# Designing a minibinder against YbeY

The target is endoribonuclease YbeY from Planctomycetota.

Target sequence: MNIEIANRQKALRWRSDVIRRTLEAALEAEGRDADLSVALVGNEEMAALNERFLGRSGPTDVLAFPYGDEGGLVSGEIVVNAELALRQAEGRGHSATDELLLYLVHGALHLLGYDDRAPAGRRRMRERERQVLSGLGRKVESRRPRGGEGSAGRG

Starting binder: MEEEKEERIEDLLEWFEFRIERAEKKFERQIERLEKKFDEKIEKTGDEEKKKQLRKRAEEAIKKIQERVDNFLERMQKFFEEEIEPILERD

A model of the two together, with the target as the first chain:
């Protein structure tokens, strides 16, 4: 399994070993091997990516760019918003690091073919997210609804 | 202020190049893994018609990866033109 990390933000302190172990746990829970790129960004860069690649306005919490899985190797890029993780963790029962890891697991599940557009799919993703993180000794609250499409008021 | 703008531009260009390089490496690994899997299946098969079918399937799968590479590069070129090039062209 190959996981490459690029840090492009200064808002949240991060550790590469924690990120790698979290993504490894998510992929191992699905019995899959992977080749992943991870980028830690802020609101400004996330908004640019969200707009130019998905046609959505504003920043969001996580983007996943699939490169395919031919030959049984899950390949893709996960981009997570560390500034949003810091803000969203305020008033929650877990840390900003836990919030960031939740975004990472969410992105990994999308690359694995999970879909959260319907209520049943959302429940499956939330349960798997909780399962992966609890296996690492982390208790997290469920991901809040995506704020990228109208997050200016939550800012 | 001029120094902060130049540092931001250099960071964006570096990240842009990094994303392309890493994605191309991932596409290469997919092709290599795919070829290895099909070669192993073909070697274990004694039936010449089955071998022909396996080779055709491998060619089709590689073509899909190549199409994803083309689409990826096209999207990255568009991102460059819309997000990076305007910054470089300002006075």
């Amino acid at each position: 399994m190959n996981i490459e990390i690029a840090n492009r933000q200064k808002a949240l302190r991060w550790r590469s070993d924690v990120i790698r172990r979290t993504l490894e746990a998510a992929l191992e829970a699905e019995g899959r091997d992977a080749d992943l790129s991870v980028a830690l960004v802020g609101n400004e860069e996330m908004a640019a990516l969200n707009e130019r690649f998905l046609g959505r306005s504003g920043p969001t919490d996580v983007l996943a760019f699939p490169y395919g899985d031919e030959g049984g190797l899950v390949s893709g890029e996960i981009v997570v918003n560390a500034e949003l993780a810091l803000r969203q963790a305020e008033g929650r029962g877990h840390s900003a690091t836990d919030e960031l890891l939740l975004y990472l697991v969410h992105g990994a599940l999308h690359l694995l073919g999970y879909d959260d557009r319907a209520p049943a799919g959302r429940r499956r993703m939330r349960e798997r997210e909780r399962q992966v993180l609890s296996g690492l000794g982390r208790k997290v609250e469920s991901r809040r609804p995506r704020g990228g499409e109208g997050s200016a008021g939550r800012g | 202020m001029e120094e902060e703008k130049e540092e931001r531009i250099e960071d964006l260009l570096e990240w842009f190049e990094f994303r392309i390089e890493r994605a191309e490496k991932k596409f290469e690994r997919q092709i290599e893994r795919l070829e290895k899997k099909f070669d192993e299946k073909i070697e274990k098969t004694g039936d010449e018609e089955k071998k022909k079918q396996l080779r055709k399937r491998a060619e089709e799968a590689i073509k899909k990866i190549q199409e994803r590479v083309d689409n990826f590069l096209e999207r990255m070129q568009k991102f460059f033109e819309e997000e990076i090039e305007p910054i470089l062209e300002r006075d």

All structures and binding outcomes here are computed predictions, not measurements.

## The target's strands and their surroundings

Q: What does R22K/A23R, on the binder's first helix, do to the starting design?

A: Predicted affinity falls sharply, so the start remains the incumbent, the best design so far. Binder Arg22 formed a salt bridge with target Glu4, and Ala23 lay against target Tyr67. The variant cannot be placed reliably, so crowding by the larger Arg23 is only a guess.

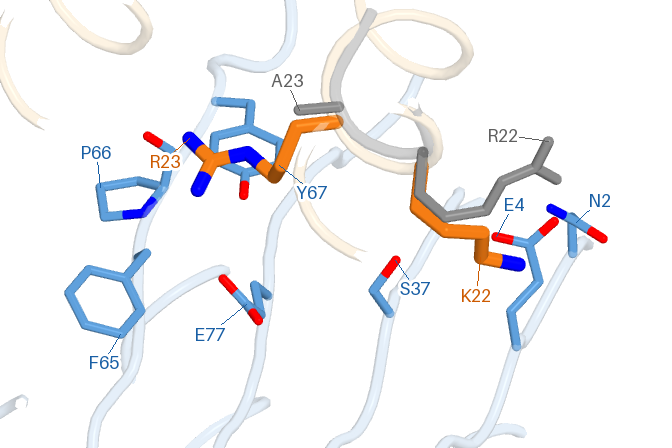
A23R/R22K overlaid on the earlier pose near target Glu4 and Tyr67, with old side chains gray, new ones orange and target residues blue. Each close-up shows one of several predicted models, with close polar atoms joined by dashes; a bond that most other predictions lack is treated as absent in the text.

Q: How does R8N/F27H compare with the incumbent?

A: It ranks lower. Binder His27 touches target Tyr67 as phenylalanine did, but the short, neutral Asn8 gives up a salt bridge to target Glu44, which may explain the drop.

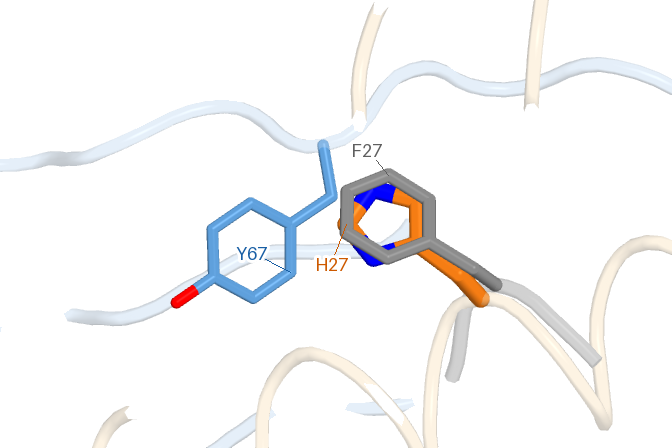
F27H beside target Tyr67.

Q: What follows from R19M/L34H/R68N/R75W, spread over both helices?

A: Binding is predicted to weaken greatly, and no dependable pose emerges. Binder Arg19 and Arg68 had paired with target Glu77 and Glu70, Leu34 touched target Glu70, and Arg75 hydrogen-bonded to the backbone of target Phe53. Removing two salt bridges is plausibly costly.

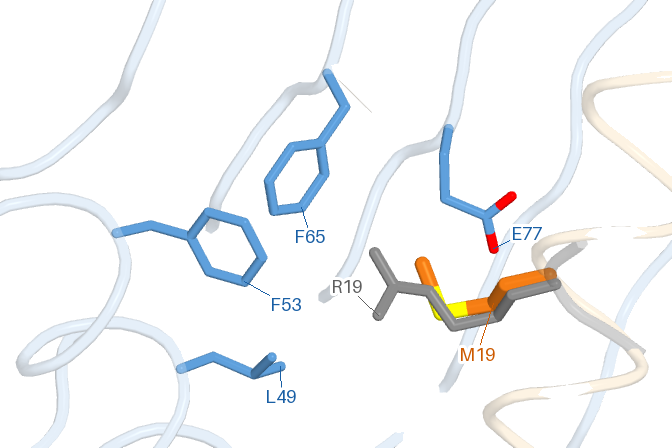
R19M near target Phe53, Phe65 and Glu77.

Q: Where does R8L/Q30I rank?

A: Far lower, with its position on the target uncertain. Hydrocarbon side chains cannot reproduce Arg8's salt bridge to target Glu44 or Gln30's hydrogen bond to the backbone of target Tyr67, and either loss could matter.

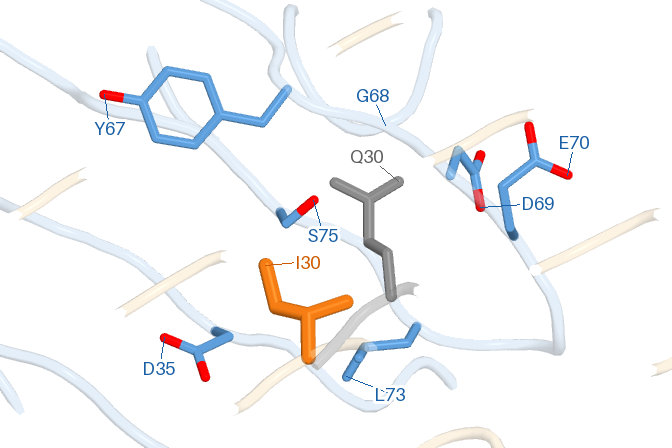
Q30I near target Tyr67 and Ser75.

Q: What happens with the adjacent edits K26R/F27V?

A: Predicted affinity falls steeply, leaving no trustworthy pose. Binder Lys26 had bridged to target Glu4 and Asp35 and hydrogen-bonded to target Ser37, while both edited residues touched target Tyr67. Arginine keeps the charge, but its broader tip may fit poorly, and valine offers less surface than phenylalanine.

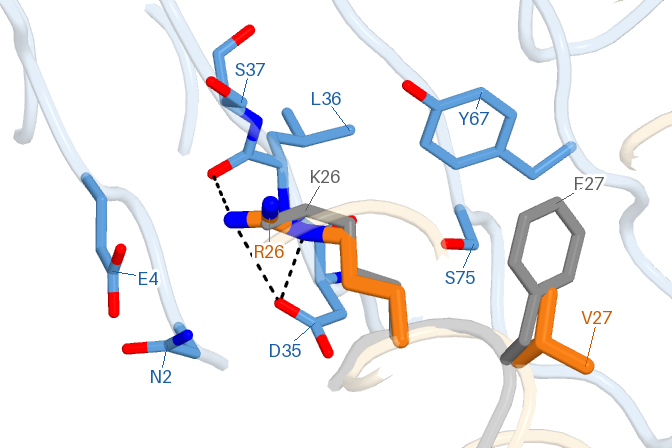
K26R/F27V among target Glu4, Asp35, Ser37 and Tyr67.

## The target's helix and the neighbouring sheet

Q: How does R8N/E83Q fare?

A: It is predicted to weaken binding. Binder Asn8 loses the salt bridge to target Glu44, and Gln83 touches target Ala48 and Arg52 without glutamate's charge pairing. Both R8N variants rank lower, which suggests a cost without isolating it.

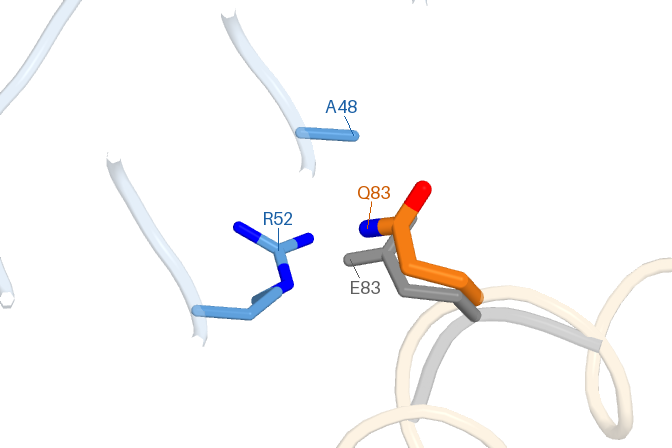
E83Q beside target Ala48 and Arg52.

Q: What is the effect of W15F/K26H?

A: The variant ranks far lower. Binder Phe15 keeps most of tryptophan's contacts, including target Glu45 and Leu49. His26 makes hydrogen bonds at target Asp35 and Ser37 but lacks lysine's salt bridges, and binder Gln30 loses its bond to the target backbone. Either edit could be responsible.

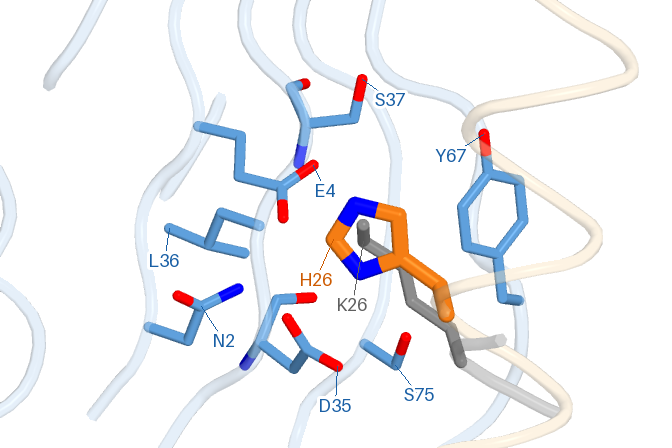
K26H near target Glu4, Asp35 and Ser37.

Q: What is the effect of D11S/W15F/R22T/F72Q?

A: Predicted affinity rises sharply, making this the incumbent. Binder Ser11 keeps the backbone hydrogen bond to target Arg8 and adds another bond to it. Phe15 covers target Arg8, Ala39, Glu45 and Leu49, and Gln72 still touches target Tyr67. Thr22 trades a salt bridge with target Glu4 for packing against that residue and target Ser37.

Binder Phe18 now also reaches target Glu4, Ile5 and Ser37, so smaller neighbours may let it settle against the strands, though no single edit can be credited. Binder Lys26 loses its salt bridges, suggesting that they are dispensable.

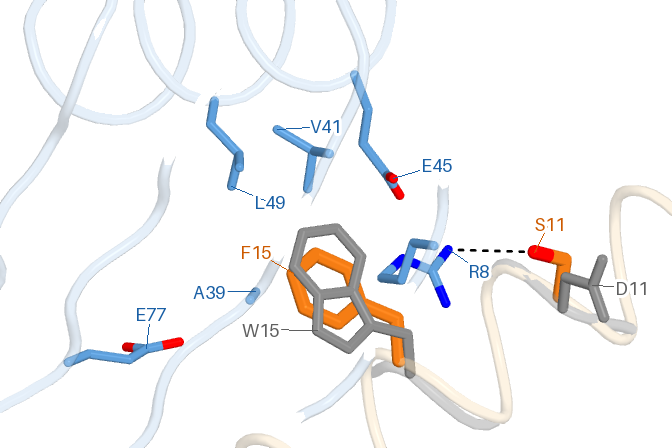
W15F/D11S near target Arg8, Ala39, Glu45 and Leu49.

## Around target Ser37 and Tyr67

Q: Against this incumbent, how does R19M/K26H/M76I/F79Y rank?

A: Much lower. Binder Met19 loses the salt bridge to target Glu77, His26 loses lysine's contact with target Gly76, and Ile76 leaves target Tyr67, only grazing target Phe53. Tyr79 hydrogen-bonds to the backbone of target Ala48 but no longer covers target Leu49 and Phe53. The cost could be shared among these losses.

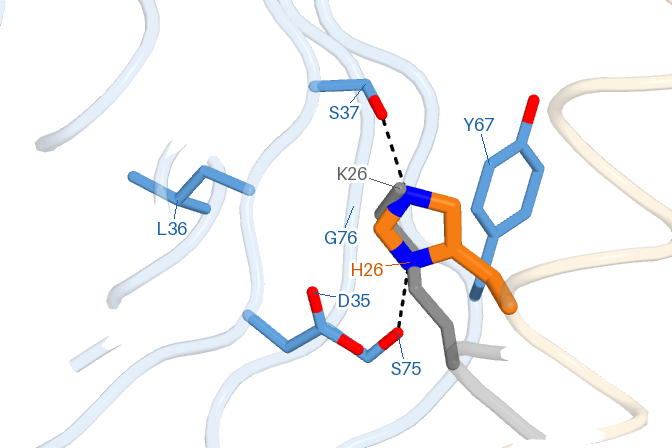
K26H among target Ser37, Ser75 and Gly76.

Q: What does S11W/R19F/K26R/R33Q do?

A: It is predicted to weaken binding severely, and no reliable complex is found. The replaced residues had hydrogen-bonded to target Arg8 and Ser37 and formed salt bridges with target Glu77 and Asp33. Disturbing polar contacts all along the helix is a likely cause.

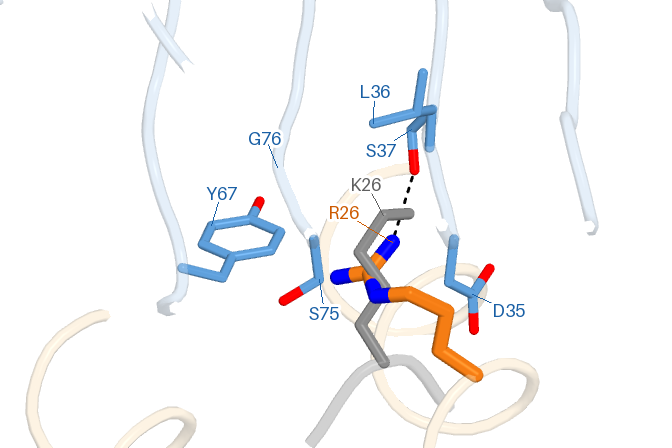
K26R near target Asp35, Ser37 and Tyr67.

Q: How does the round with K26H/K37Y turn out?

A: Predicted affinity falls a long way. Binder Tyr37 loses contact with target Gly71. His26 hydrogen-bonds to target Ser37 and Ser75 but misses target Gly76, and binder Ser11 lets go of target Arg8. Perhaps the shorter, stiffer histidine changes how the helix sits.

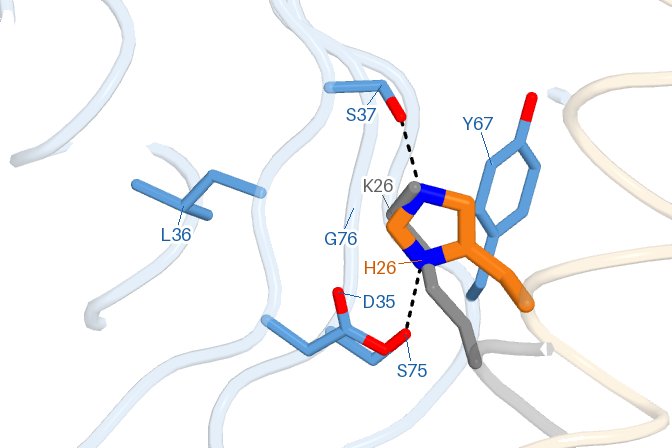
K26H beside target Ser37, Tyr67 and Ser75.

Q: What comes of R19W/K26V/R33F/E82Y?

A: It ranks far below the incumbent. The aromatic residues all touch the target but forfeit salt bridges to its Glu77, Asp33 and Arg52. Binder Val26 reaches only target Tyr67, without the hydrogen bond to target Ser37. Hydrophobic bulk appears a poor substitute for these polar contacts.

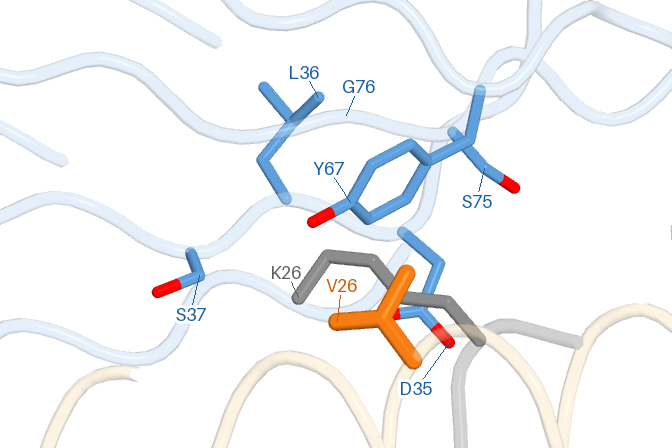
K26V near target Ser37 and Tyr67.

## From the target's helix to its Gly71 loop

Q: What happens with F15S/F18E/Q30A/R33H?

A: Binding is predicted to weaken greatly. Binder Ser15 hydrogen-bonds to target Glu45 and Glu18 pairs with target Arg8, but these probably cannot replace the broad packing of two rings. Ala30 also loses its hydrogen bonds, and His33 lacks the salt bridge to target Asp33.

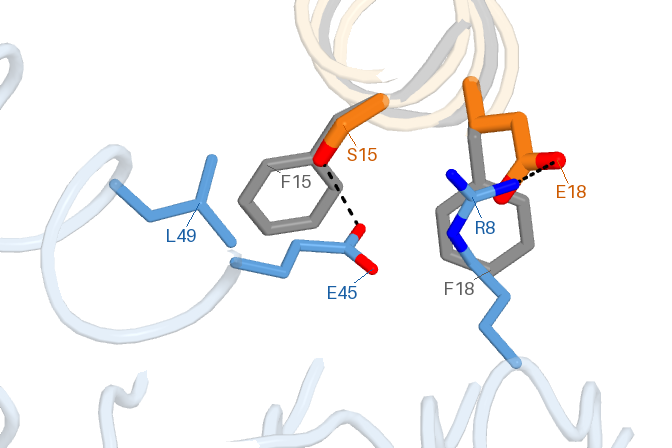
F15S/F18E near target Arg8, Glu45 and Leu49, with the old binder overlaid on the new pose.

Q: How does K37E/F79Y fare?

A: It ranks higher and becomes the incumbent. Binder Glu37 touches target Gly71 as lysine did, and Tyr79 keeps phenylalanine's contacts with target Ala48, Leu49, Arg52 and Phe53. Binder Gln30 even loses a hydrogen bond to target Ser75, so the contacts do not explain the gain.

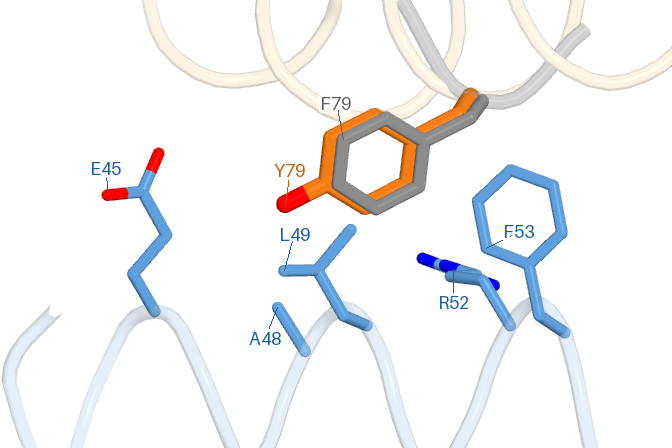
F79Y beside target Ala48, Leu49, Arg52 and Phe53.

Q: From there, what does R19M/R33A/E59A/I65L do?

A: Predicted affinity falls sharply. Binder position 59 has no lasting target contact before or after, and Leu65 still touches target Glu70. The likelier causes are Met19 and Ala33, which drop the salt bridges to target Glu77 and Asp33, although methionine finds target Phe65 and Val79.

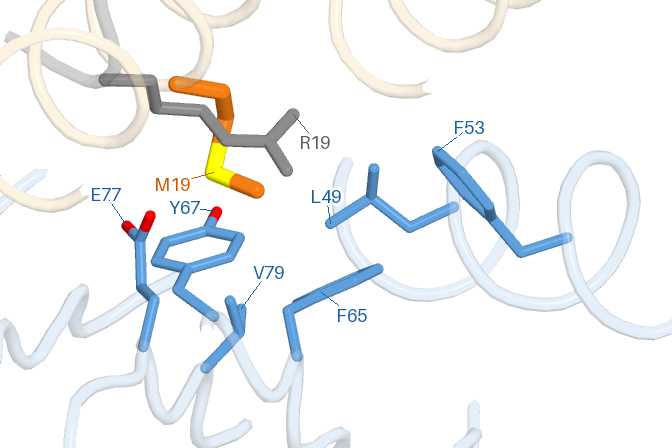
R19M among target Phe65, Glu77 and Val79.

Q: Where does K26H/R75E rank?

A: Far lower, so the incumbent stays. Binder His26 again misses target Gly76, and Glu75 touches target Phe53 without arginine's hydrogen bond to its backbone. The binder shifts and its Ser11 releases target Arg8, as in the two preceding K26H rounds, hinting that histidine disturbs the wider fit.

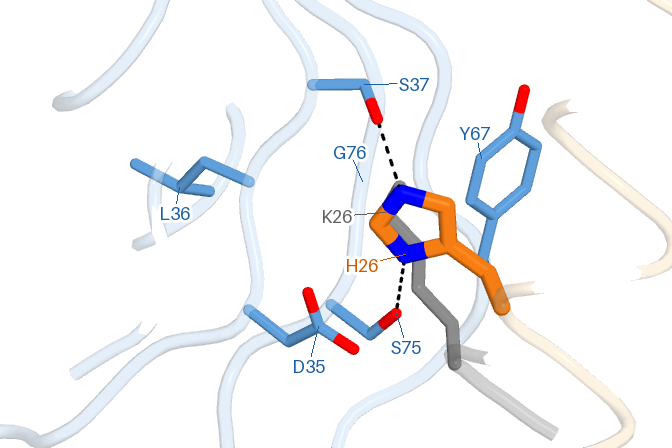
K26H near target Asp35, Ser37 and Gly76.

## The whole interface

The best design carries D11S/W15F/R22T/K37E/F72Q/F79Y and ranks far higher than the start.

Its sequence: MEEEKEERIESLLEFFEFRIETAEKKFERQIERLEKEFDEKIEKTGDEEKKKQLRKRAEEAIKKIQERVDNQLERMQKYFEEEIEPILERD

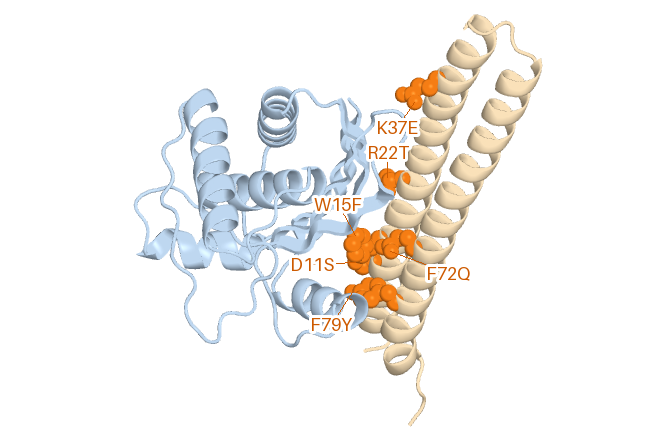
The final complex, with the target pale blue, the binder pale orange and side chains that differ from the start as orange spheres.

On the binder's first helix, the predictions favor aromatic rings at 15 and 18, lying across the target's helix and strands, with small polar residues at 11 and 22. They favor lysine at 26, hydrogen-bonded to target Ser37, apparently more for its reach and shape than for salt bridges. Glutamine at 30 bonds to the target backbone, while arginines at 19 and 33 meet target Glu77 and Asp33.

On the second helix, the favored design pairs Arg68 with target Glu70 and Arg75 with the backbone of target Phe53. An aromatic residue at 79 covers the target's helix, and glutamates at 82 and 83 pair with target Arg52.

The predictions disfavor histidine, arginine or valine at binder position 26, polar replacements for the rings at 15 and 18, and loss of the arginines that face acidic target residues. Because every round combined edits, these preferences are inferences rather than isolated effects.